# Substitutions in a nanobody modelled against a RelE/ParE family toxin

The target is a type II toxin-antitoxin system RelE/ParE family toxin from Burkholderiales.

Target sequence: MSIPVNARVRAVPNFLACLLAARAFMEEQDTASAPSRFKKLQAEVVKARALLSFAPASGRPARFLDAKSGWGQFQSEQARQLARALGMPELRELVLARHVVLYAHSKQDVVLLSMRHERQLAYRLQ

Starting nanobody, numbered sequentially along the chain: QVQLQESGGGLVQAGGSLTLSCAVSGLTVETHPMGWFRQAPGKEREFVAAIEPIGGSTYYTDSVKGRFTISRDNAKNTVFLQMNSLKPEDTAVYYCAASNLYFFPPSDKTEDYAYWGQGTQVTVSS

The predicted pose of the binder on its target:
Amino acid sequence: MSIPVNARVRAVPNFLACLLAARAFMEEQDTASAPSRFKKLQAEVVKARALLSFAPASGRPARFLDAKSGWGQFQSEQARQLARALGMPELRELVLARHVVLYAHSKQDVVLLSMRHERQLAYRLQ
Amino acid sequence: QVQLQESGGGLVQAGGSLTLSCAVSGLTVETHPMGWFRQAPGKEREFVAAIEPIGGSTYYTDSVKGRFTISRDNAKNTVFLQMNSLKPEDTAVYYCAASNLYFFPPSDKTEDYAYWGQGTQVTVSS
Repeated sequence: MSIPVNARVRAVPNFLACLLAARAFMEEQDTASAPSRFKKLQAEVVKARALLSFAPASGRPARFLDAKSGWGQFQSEQARQLARALGMPELRELVLARHVVLYAHSKQDVVLLSMRHERQLAYRLQ
Repeated sequence: QVQLQESGGGLVQAGGSLTLSCAVSGLTVETHPMGWFRQAPGKEREFVAAIEPIGGSTYYTDSVKGRFTISRDNAKNTVFLQMNSLKPEDTAVYYCAASNLYFFPPSDKTEDYAYWGQGTQVTVSS
């Protein structure tokens, strides 16, 4: 059992832009339901923050790092460079109801980097 | 280019109220942590209030809690500080600030904010 670490959770602006992009997509699909669907996503992010603060390694190792395509390998290298620049070599994904969150972490720090819909092939990383 | 422009400062008697505004261009207040800091003569710049991106939870230094309210208008890309029950101790230059990194909760440290306005003077007379 991991000991709780009370890790400091942060997010880069790219992650927040991904949240707003998700809201825009929901509005495009159905304006009337978008507010409630986005509020549900926001609640999931709040729960993710609490979980990752408690246990930074709770997510799975990032699956896109196994990608075979040229685009996927480029994505993997971008993500690894970001993690090294932050001093946080561990890259993981946390799976939400319809989205996946990419984050980097150390023992006491977590930085939310990006988010994609489960059906998307790639993250926005910049 | 990012610009933050404060307005609304002035001279007010103790017990009075003022509303400060911070008009922002070059970044989106909804996706960046926004805060207010103040600097009294001969003192270091100190944290006053912050508002979280997107969800809008608010945080205050103890000396202003219950008297000051930070808010924002996403459509106008503007942040506000409503100051009620003003005291002579509130006399300071007030600065609007924005960060490139969202902390949970928002940072109360000046070094974590990348963008600053020029400040607006608030003077509270006895």

All structures and binding outcomes here were computed rather than measured.

## CDR3 and the target's R8 to A11 strand

The first candidate carried E30D/F104L, and its predicted affinity declined sharply from that of the starting design, the initial reference. In the reference, the binder's E30 in CDR1 packed against target L20 and formed a salt bridge with R23. F104 in CDR3 lay against target V9, R10, A11 and R49, with a backbone hydrogen bond to V9. Both side chains became smaller and the candidate could not be placed reliably, so their separate effects were unclear.

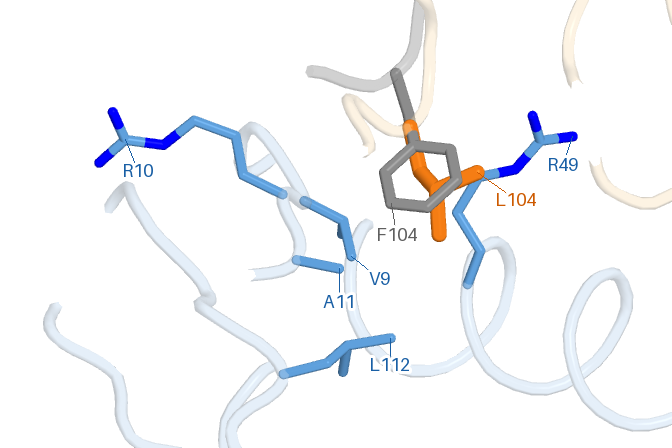
F104L beside target V9, R10, A11, R49 and L112, with the old side chain in gray, the new one in orange and target residues in blue. In every panel, a dashed line is a polar contact in that particular model; a bond that most other predictions lack is treated as absent in the text.

The next change was F104T alone, and the modelled hold on the target was far looser. Again no trustworthy pose emerged. A small, polar threonine offers little of phenylalanine's broad nonpolar surface, which suggested that the binder relied on this ring to settle between the target's strand and R49.

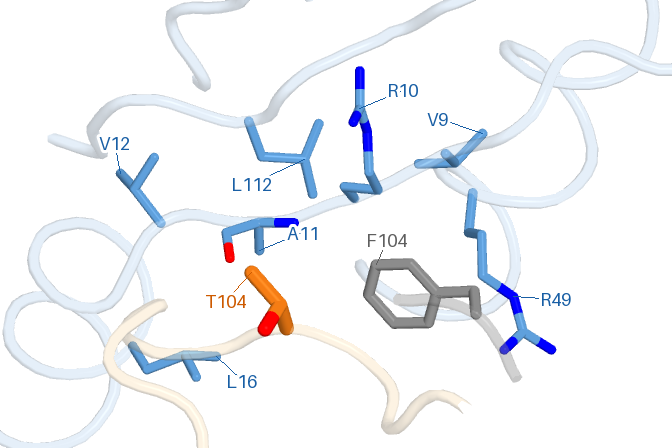
F104T laid onto the earlier design's pose, near target V9, R10, A11, L16 and R49.

Y102R was expected to bind much more weakly than the reference. The binder's Y102 had packed against target A11 and L16 while its backbone hydrogen-bonded to A11. The arginine version had no dependable pose. A flexible, positive side chain was probably a poor match for a nonpolar patch with target arginines nearby.

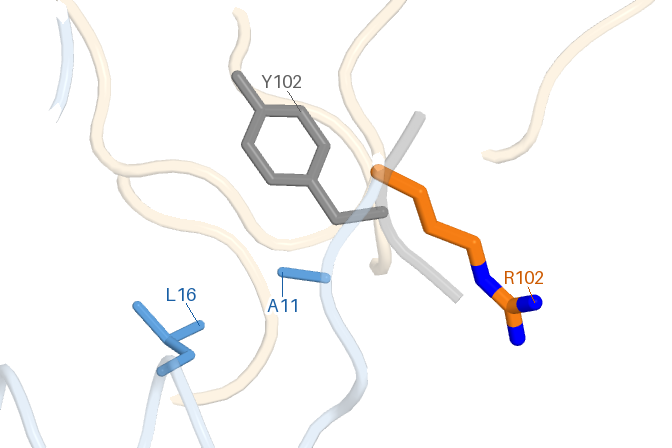
Y102R with target A11 and L16.

For F103D, much tighter binding was computed. The binder's phenylalanine had rested against target R8 and R10, whereas aspartate formed a salt bridge with R8 and still packed on R10. Pairing opposite charges plausibly explained the gain, which came even though Y102 lost its packing on target A11 and F104 its backbone hydrogen bond to V9. This candidate became the reference.

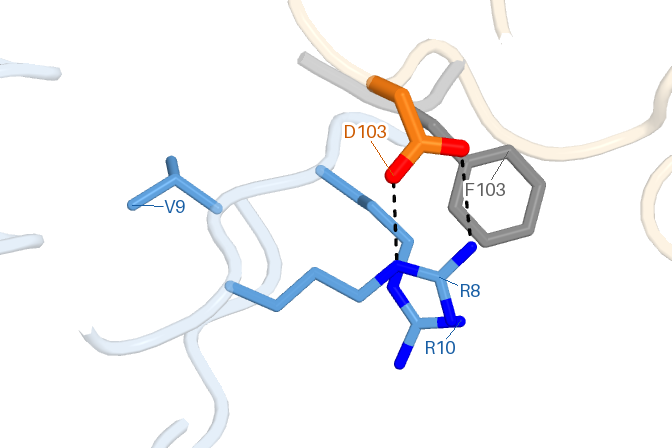
F103D with target R8, V9 and R10.

With L101Y, predicted affinity held about steady. Like leucine, the binder's tyrosine packed on target R10 and V12, and it also reached V111. The site had room for a ring, but the added contact brought no clear benefit in this setting, and the reference kept L101.

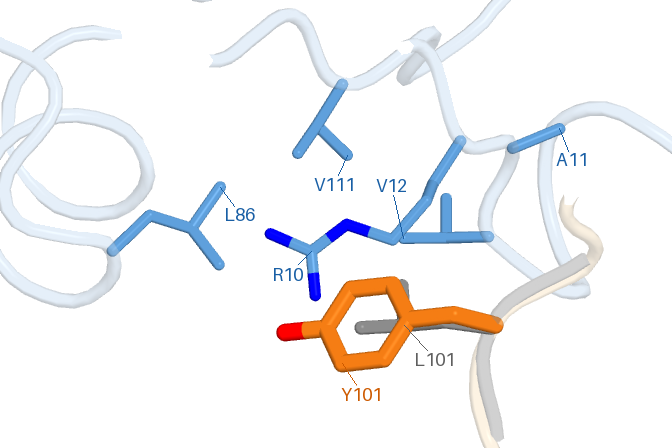
L101Y among target R10, V12, L86 and V111.

The triple substitution L101W/D103E/D112I gave a far looser predicted hold. In the binder's CDR3, W101 kept target R10 and reached L86 and V111, but lost V12. The longer E103 still packed on R10 without forming the salt bridge to R8. D112 had also paired with R8, and isoleucine made no steady contact in its place. Leaving R8 without these acidic partners was a plausible cost, though the bulky tryptophan could also have contributed.

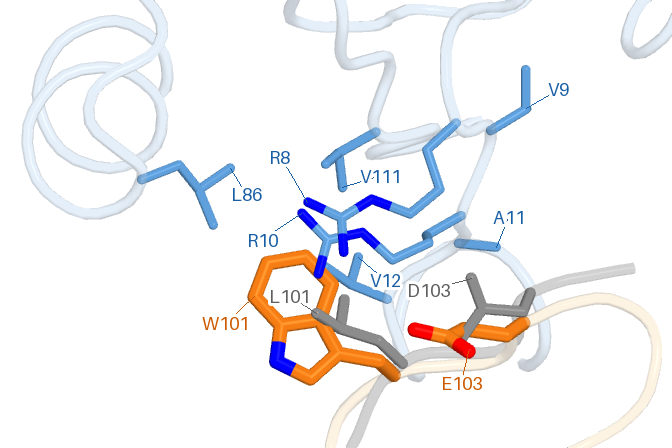
L101W and D103E near target R8, R10, V12, L86 and V111.

## CDR1, CDR2 and the L16 helix, together with CDR3

T31I/L101Y/D103Y was expected to bind more tightly than the reference. In the binder's CDR1, I31 kept threonine's contacts with target L16, A17 and L20 and added P13, a nonpolar stretch of helix that suits isoleucine. Y101 packed on target R10 and V12, as leucine had. Y103 gave up the salt bridge and lay against R8 and R10, showing that an acid was not essential there. The gain belonged to the set, and all three substitutions entered the new reference.

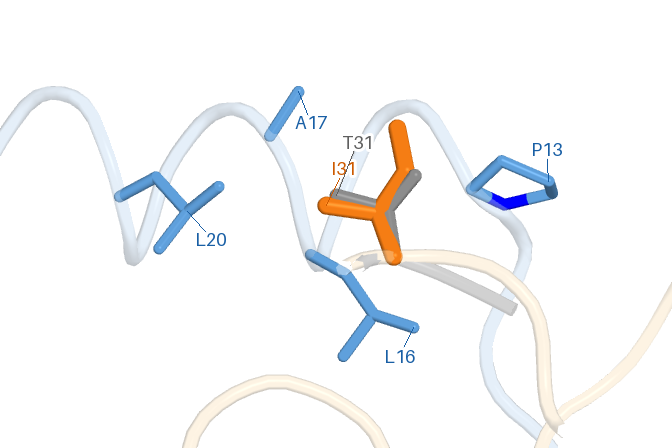
T31I against target P13, L16, A17 and L20.

Much weaker binding was computed for I31Y/P53K. The binder's Y31 retained target L16 and L20 but lost P13 and A17. In CDR2, K53 still packed on L16, as proline had, but brought a positive charge close to target R23. The neighbouring I54 also lost its contact with target F38. Poorer packing, charge repulsion and the loss of proline's rigidity were all possible causes.

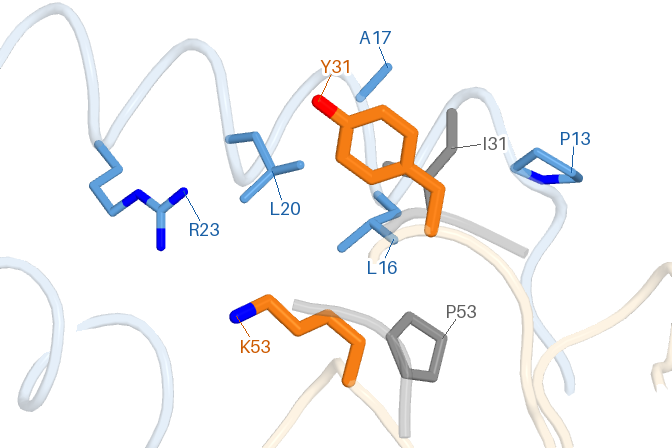
I31Y and P53K beside target P13, L16, A17, L20 and R23.

For E30D/Y102W, predicted affinity fell steeply. The binder's shorter D30 lost glutamate's contacts with target L20 and R23. W102 kept L16 and the backbone hydrogen bond to A11, and added packing on A11 and R49. Elsewhere, F104 regained its backbone bond to target V9 but lost the packing it had acquired on L112, and I31 lost A17. The larger ring may have shifted the binder, although its effect could not be separated from that of E30D.

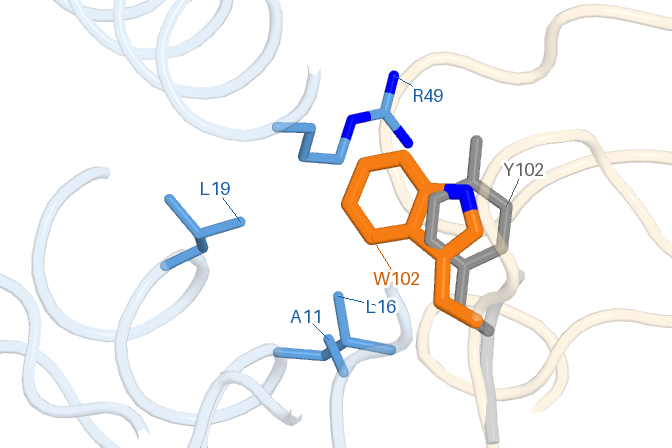
Y102W among target A11, L16, L19 and R49.

The change I31S/G55S/F104L left the modelled grip far looser. The binder's S31 only grazed target L16, where isoleucine had covered P13, L16, A17 and L20. L104 kept R49 but lost V9, R10, A11 and L112. Position 55 merely brushed target Q42 as either glycine or serine. The thinner nonpolar packing at 31 and 104 was the likeliest explanation.

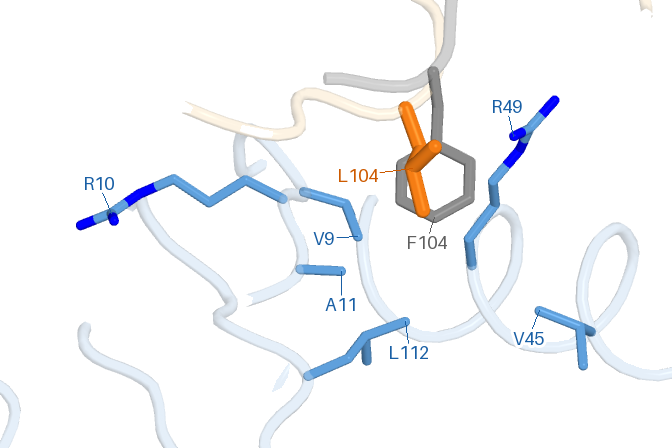
F104L near target V9, R10, A11, R49 and L112.

I54K/Y102D/F104W was expected to bind far more weakly, and no reliable pose was found. In the reference, the binder's I54 sat against target L16, L19, L20 and F38, and Y102 also covered L16. The candidate put charges at both of these nonpolar sites, where shedding water would probably be costly. It also enlarged the ring at 104, but the combination could not show whether tryptophan alone would fit.

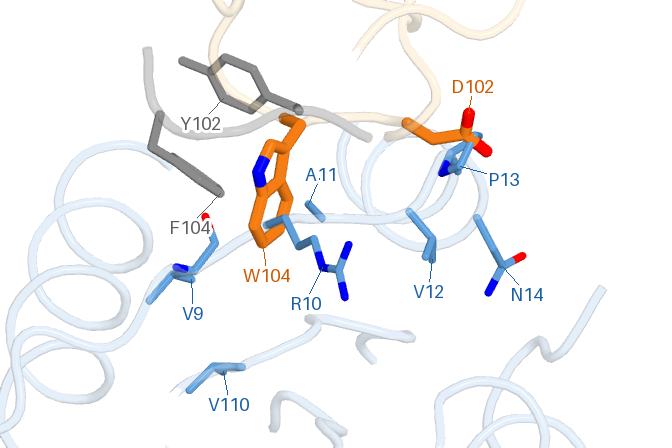
F104W and Y102D laid onto the earlier design's pose, near target V9, R10, A11, V12 and P13.

## CDR3 side chains around target R10 and A11

Weaker binding was computed for Y101L, which restored the starting leucine. Both residues packed on target R10 and V12, so their direct contacts did not explain the difference. Nearby, the binder's Y102 gained packing on target A11 while F104 lost L112. Tyrosine had been neutral when first tried at 101, so its value seemed to depend on the surrounding residues, perhaps through the way CDR3 was seated. Y101 stayed.

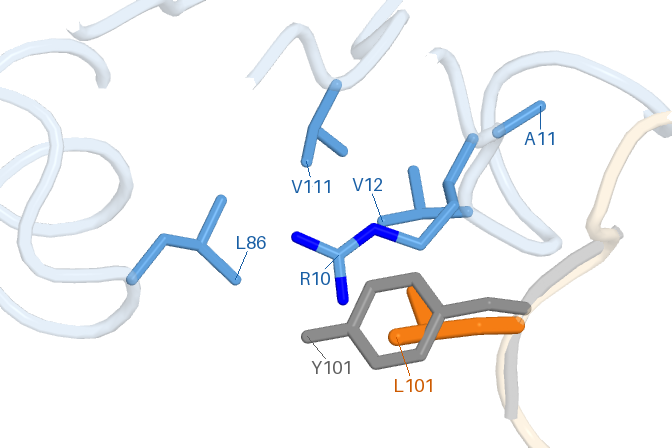
Y101L with target R10, V12, L86 and V111.

With F104V, predicted affinity dropped sharply. The binder's valine touched target R49 but no longer reached V9, R10, A11 or L112, and a new contact between Y101 and target L86 did not compensate. This single substitution suggested that being nonpolar was not enough at 104, and that the site called for the reach and flat face of phenylalanine.

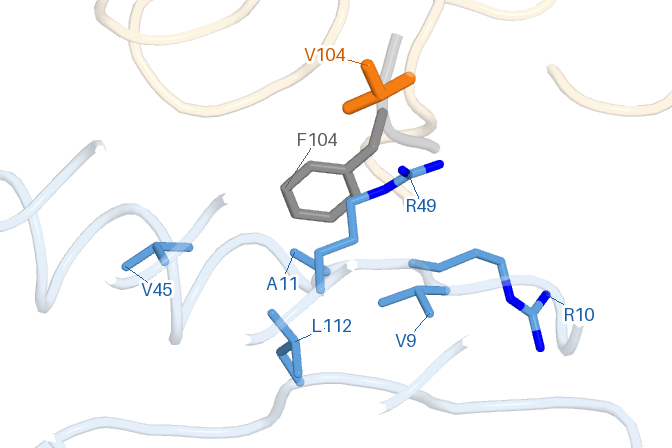
F104V near target V9, R10, A11, R49 and L112.

After H32R/Y103F, the modelled hold was neither clearly tighter nor looser. The binder's R32 packed on target P13 as histidine had, and F103 lay against R8 and R10 like tyrosine. Unless the two effects cancelled, the hydroxyl at 103 mattered little. The reference was unchanged.

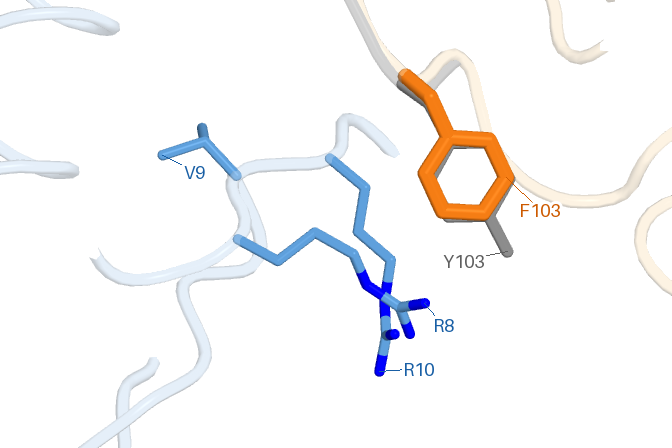
Y103F with target R8, V9 and R10.

N100R/Y102L was expected to bind more weakly than the reference. The binder's N100 had lightly touched target A11, V12 and P13, while arginine brushed only P13. L102 preserved the packing on L16 and the backbone hydrogen bond to A11. F104 recovered its backbone bond to target V9 but lost L112. Leucine may have supported the loop less well than tyrosine, though the added charge at 100 could also have been responsible.

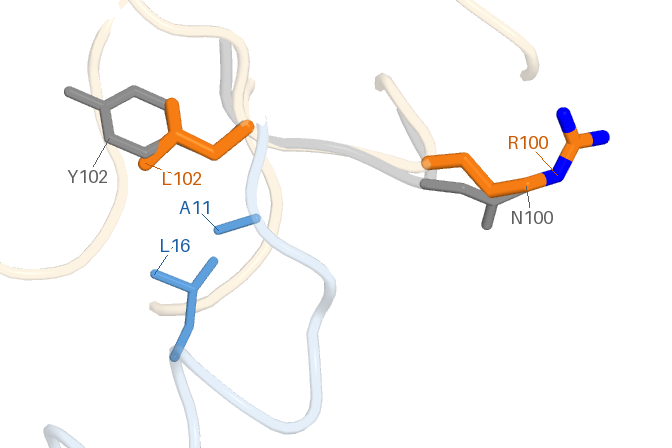
Y102L and N100R with target A11 and L16.

## The interface rim near target P13 and R23

Tighter binding was computed for V29I/H32Y. Position 29 of the binder made no steady target contact as either valine or isoleucine, and Y32 packed on target P13 just as histidine had. The contacts therefore did not account for the gain. A larger aromatic face against proline, or a better supported CDR1, might have helped. Both substitutions were carried into the new reference.

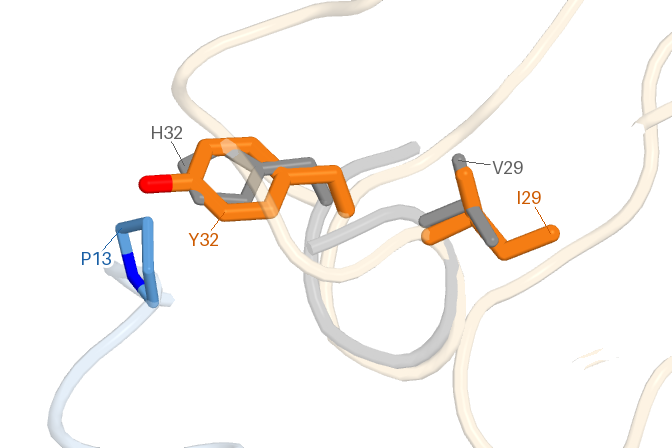
H32Y and V29I with target P13.

For E30R, predicted affinity stayed about level. The binder's arginine still packed on target L20, but the salt bridge with R23 gave way to neighbouring positive charges. That this reversal was tolerated suggested that the salt bridge contributed little, and that a side chain long enough to reach L20 might matter more. The reference kept E30.

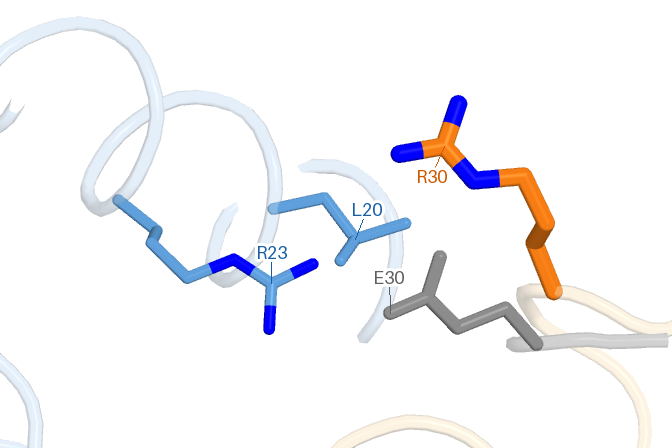
E30R beside target L20 and R23.

The change N100E left the predicted hold essentially the same. Like asparagine, the binder's glutamate only skimmed target A11, V12 and P13, and it formed no salt bridge. This marginal position apparently had little use for a negative charge, and N100 was retained.

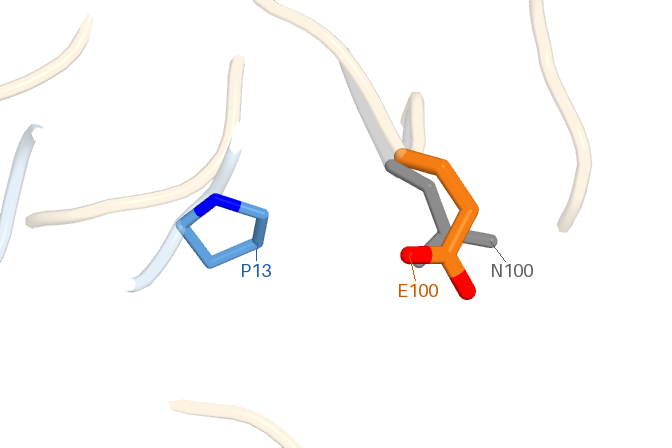
N100E near target P13.

## The complex and the target's preferences

The best design overall was the reference established by V29I/H32Y. It differed from the start by V29I/T31I/H32Y/L101Y/F103Y, had a confidently modelled interface and was predicted to bind far more tightly.

Final nanobody sequence: QVQLQESGGGLVQAGGSLTLSCAVSGLTIEIYPMGWFRQAPGKEREFVAAIEPIGGSTYYTDSVKGRFTISRDNAKNTVFLQMNSLKPEDTAVYYCAASNYYYFPPSDKTEDYAYWGQGTQVTVSS

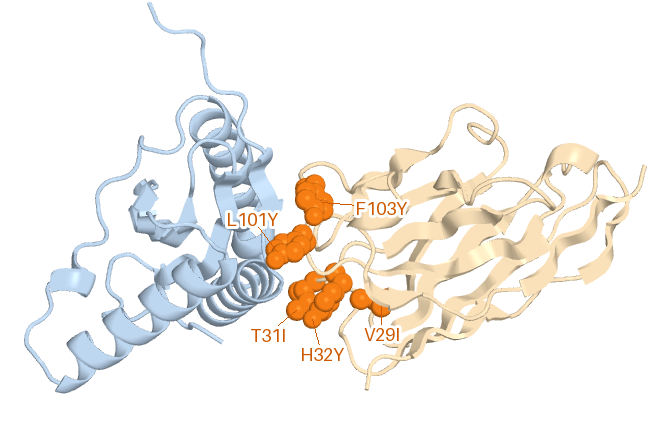
The whole final complex, with the target in pale blue, the binder in pale orange and the side chains that differ from the start as orange spheres.

Along the target's strand, the predictions favored an aromatic CDR3. The clearest requirement was the binder's F104, which packed on target V9, R10, A11, R49 and L112 and ended with a backbone hydrogen bond to R49. Y102 covered target L16 and bonded to the backbone of A11, while Y101 over R10 and V12 was preferred to leucine in the later setting. Position 103 could meet target R8 with either aspartate or an aromatic ring, depending on its neighbours, and the binder's D112 supplied a salt bridge to that arginine.

On the target's helical face, the predictions favored nonpolar packing: the binder's I31 across P13, L16, A17 and L20, P53 on L16, and I54 against L16, L19, L20 and F38. Y32 on target P13 was favored together with I29. These preferences came from combined substitutions and were less certain. At the rim, the binder tolerated arginine at 30 and glutamate at 100.

The predictions argued most directly against small side chains at binder position 104 and arginine at 102. Combined substitutions also cautioned against charges at 53, 54 or 102, serine or tyrosine at 31, aspartate at 30, and leaving target R8 without an acidic partner.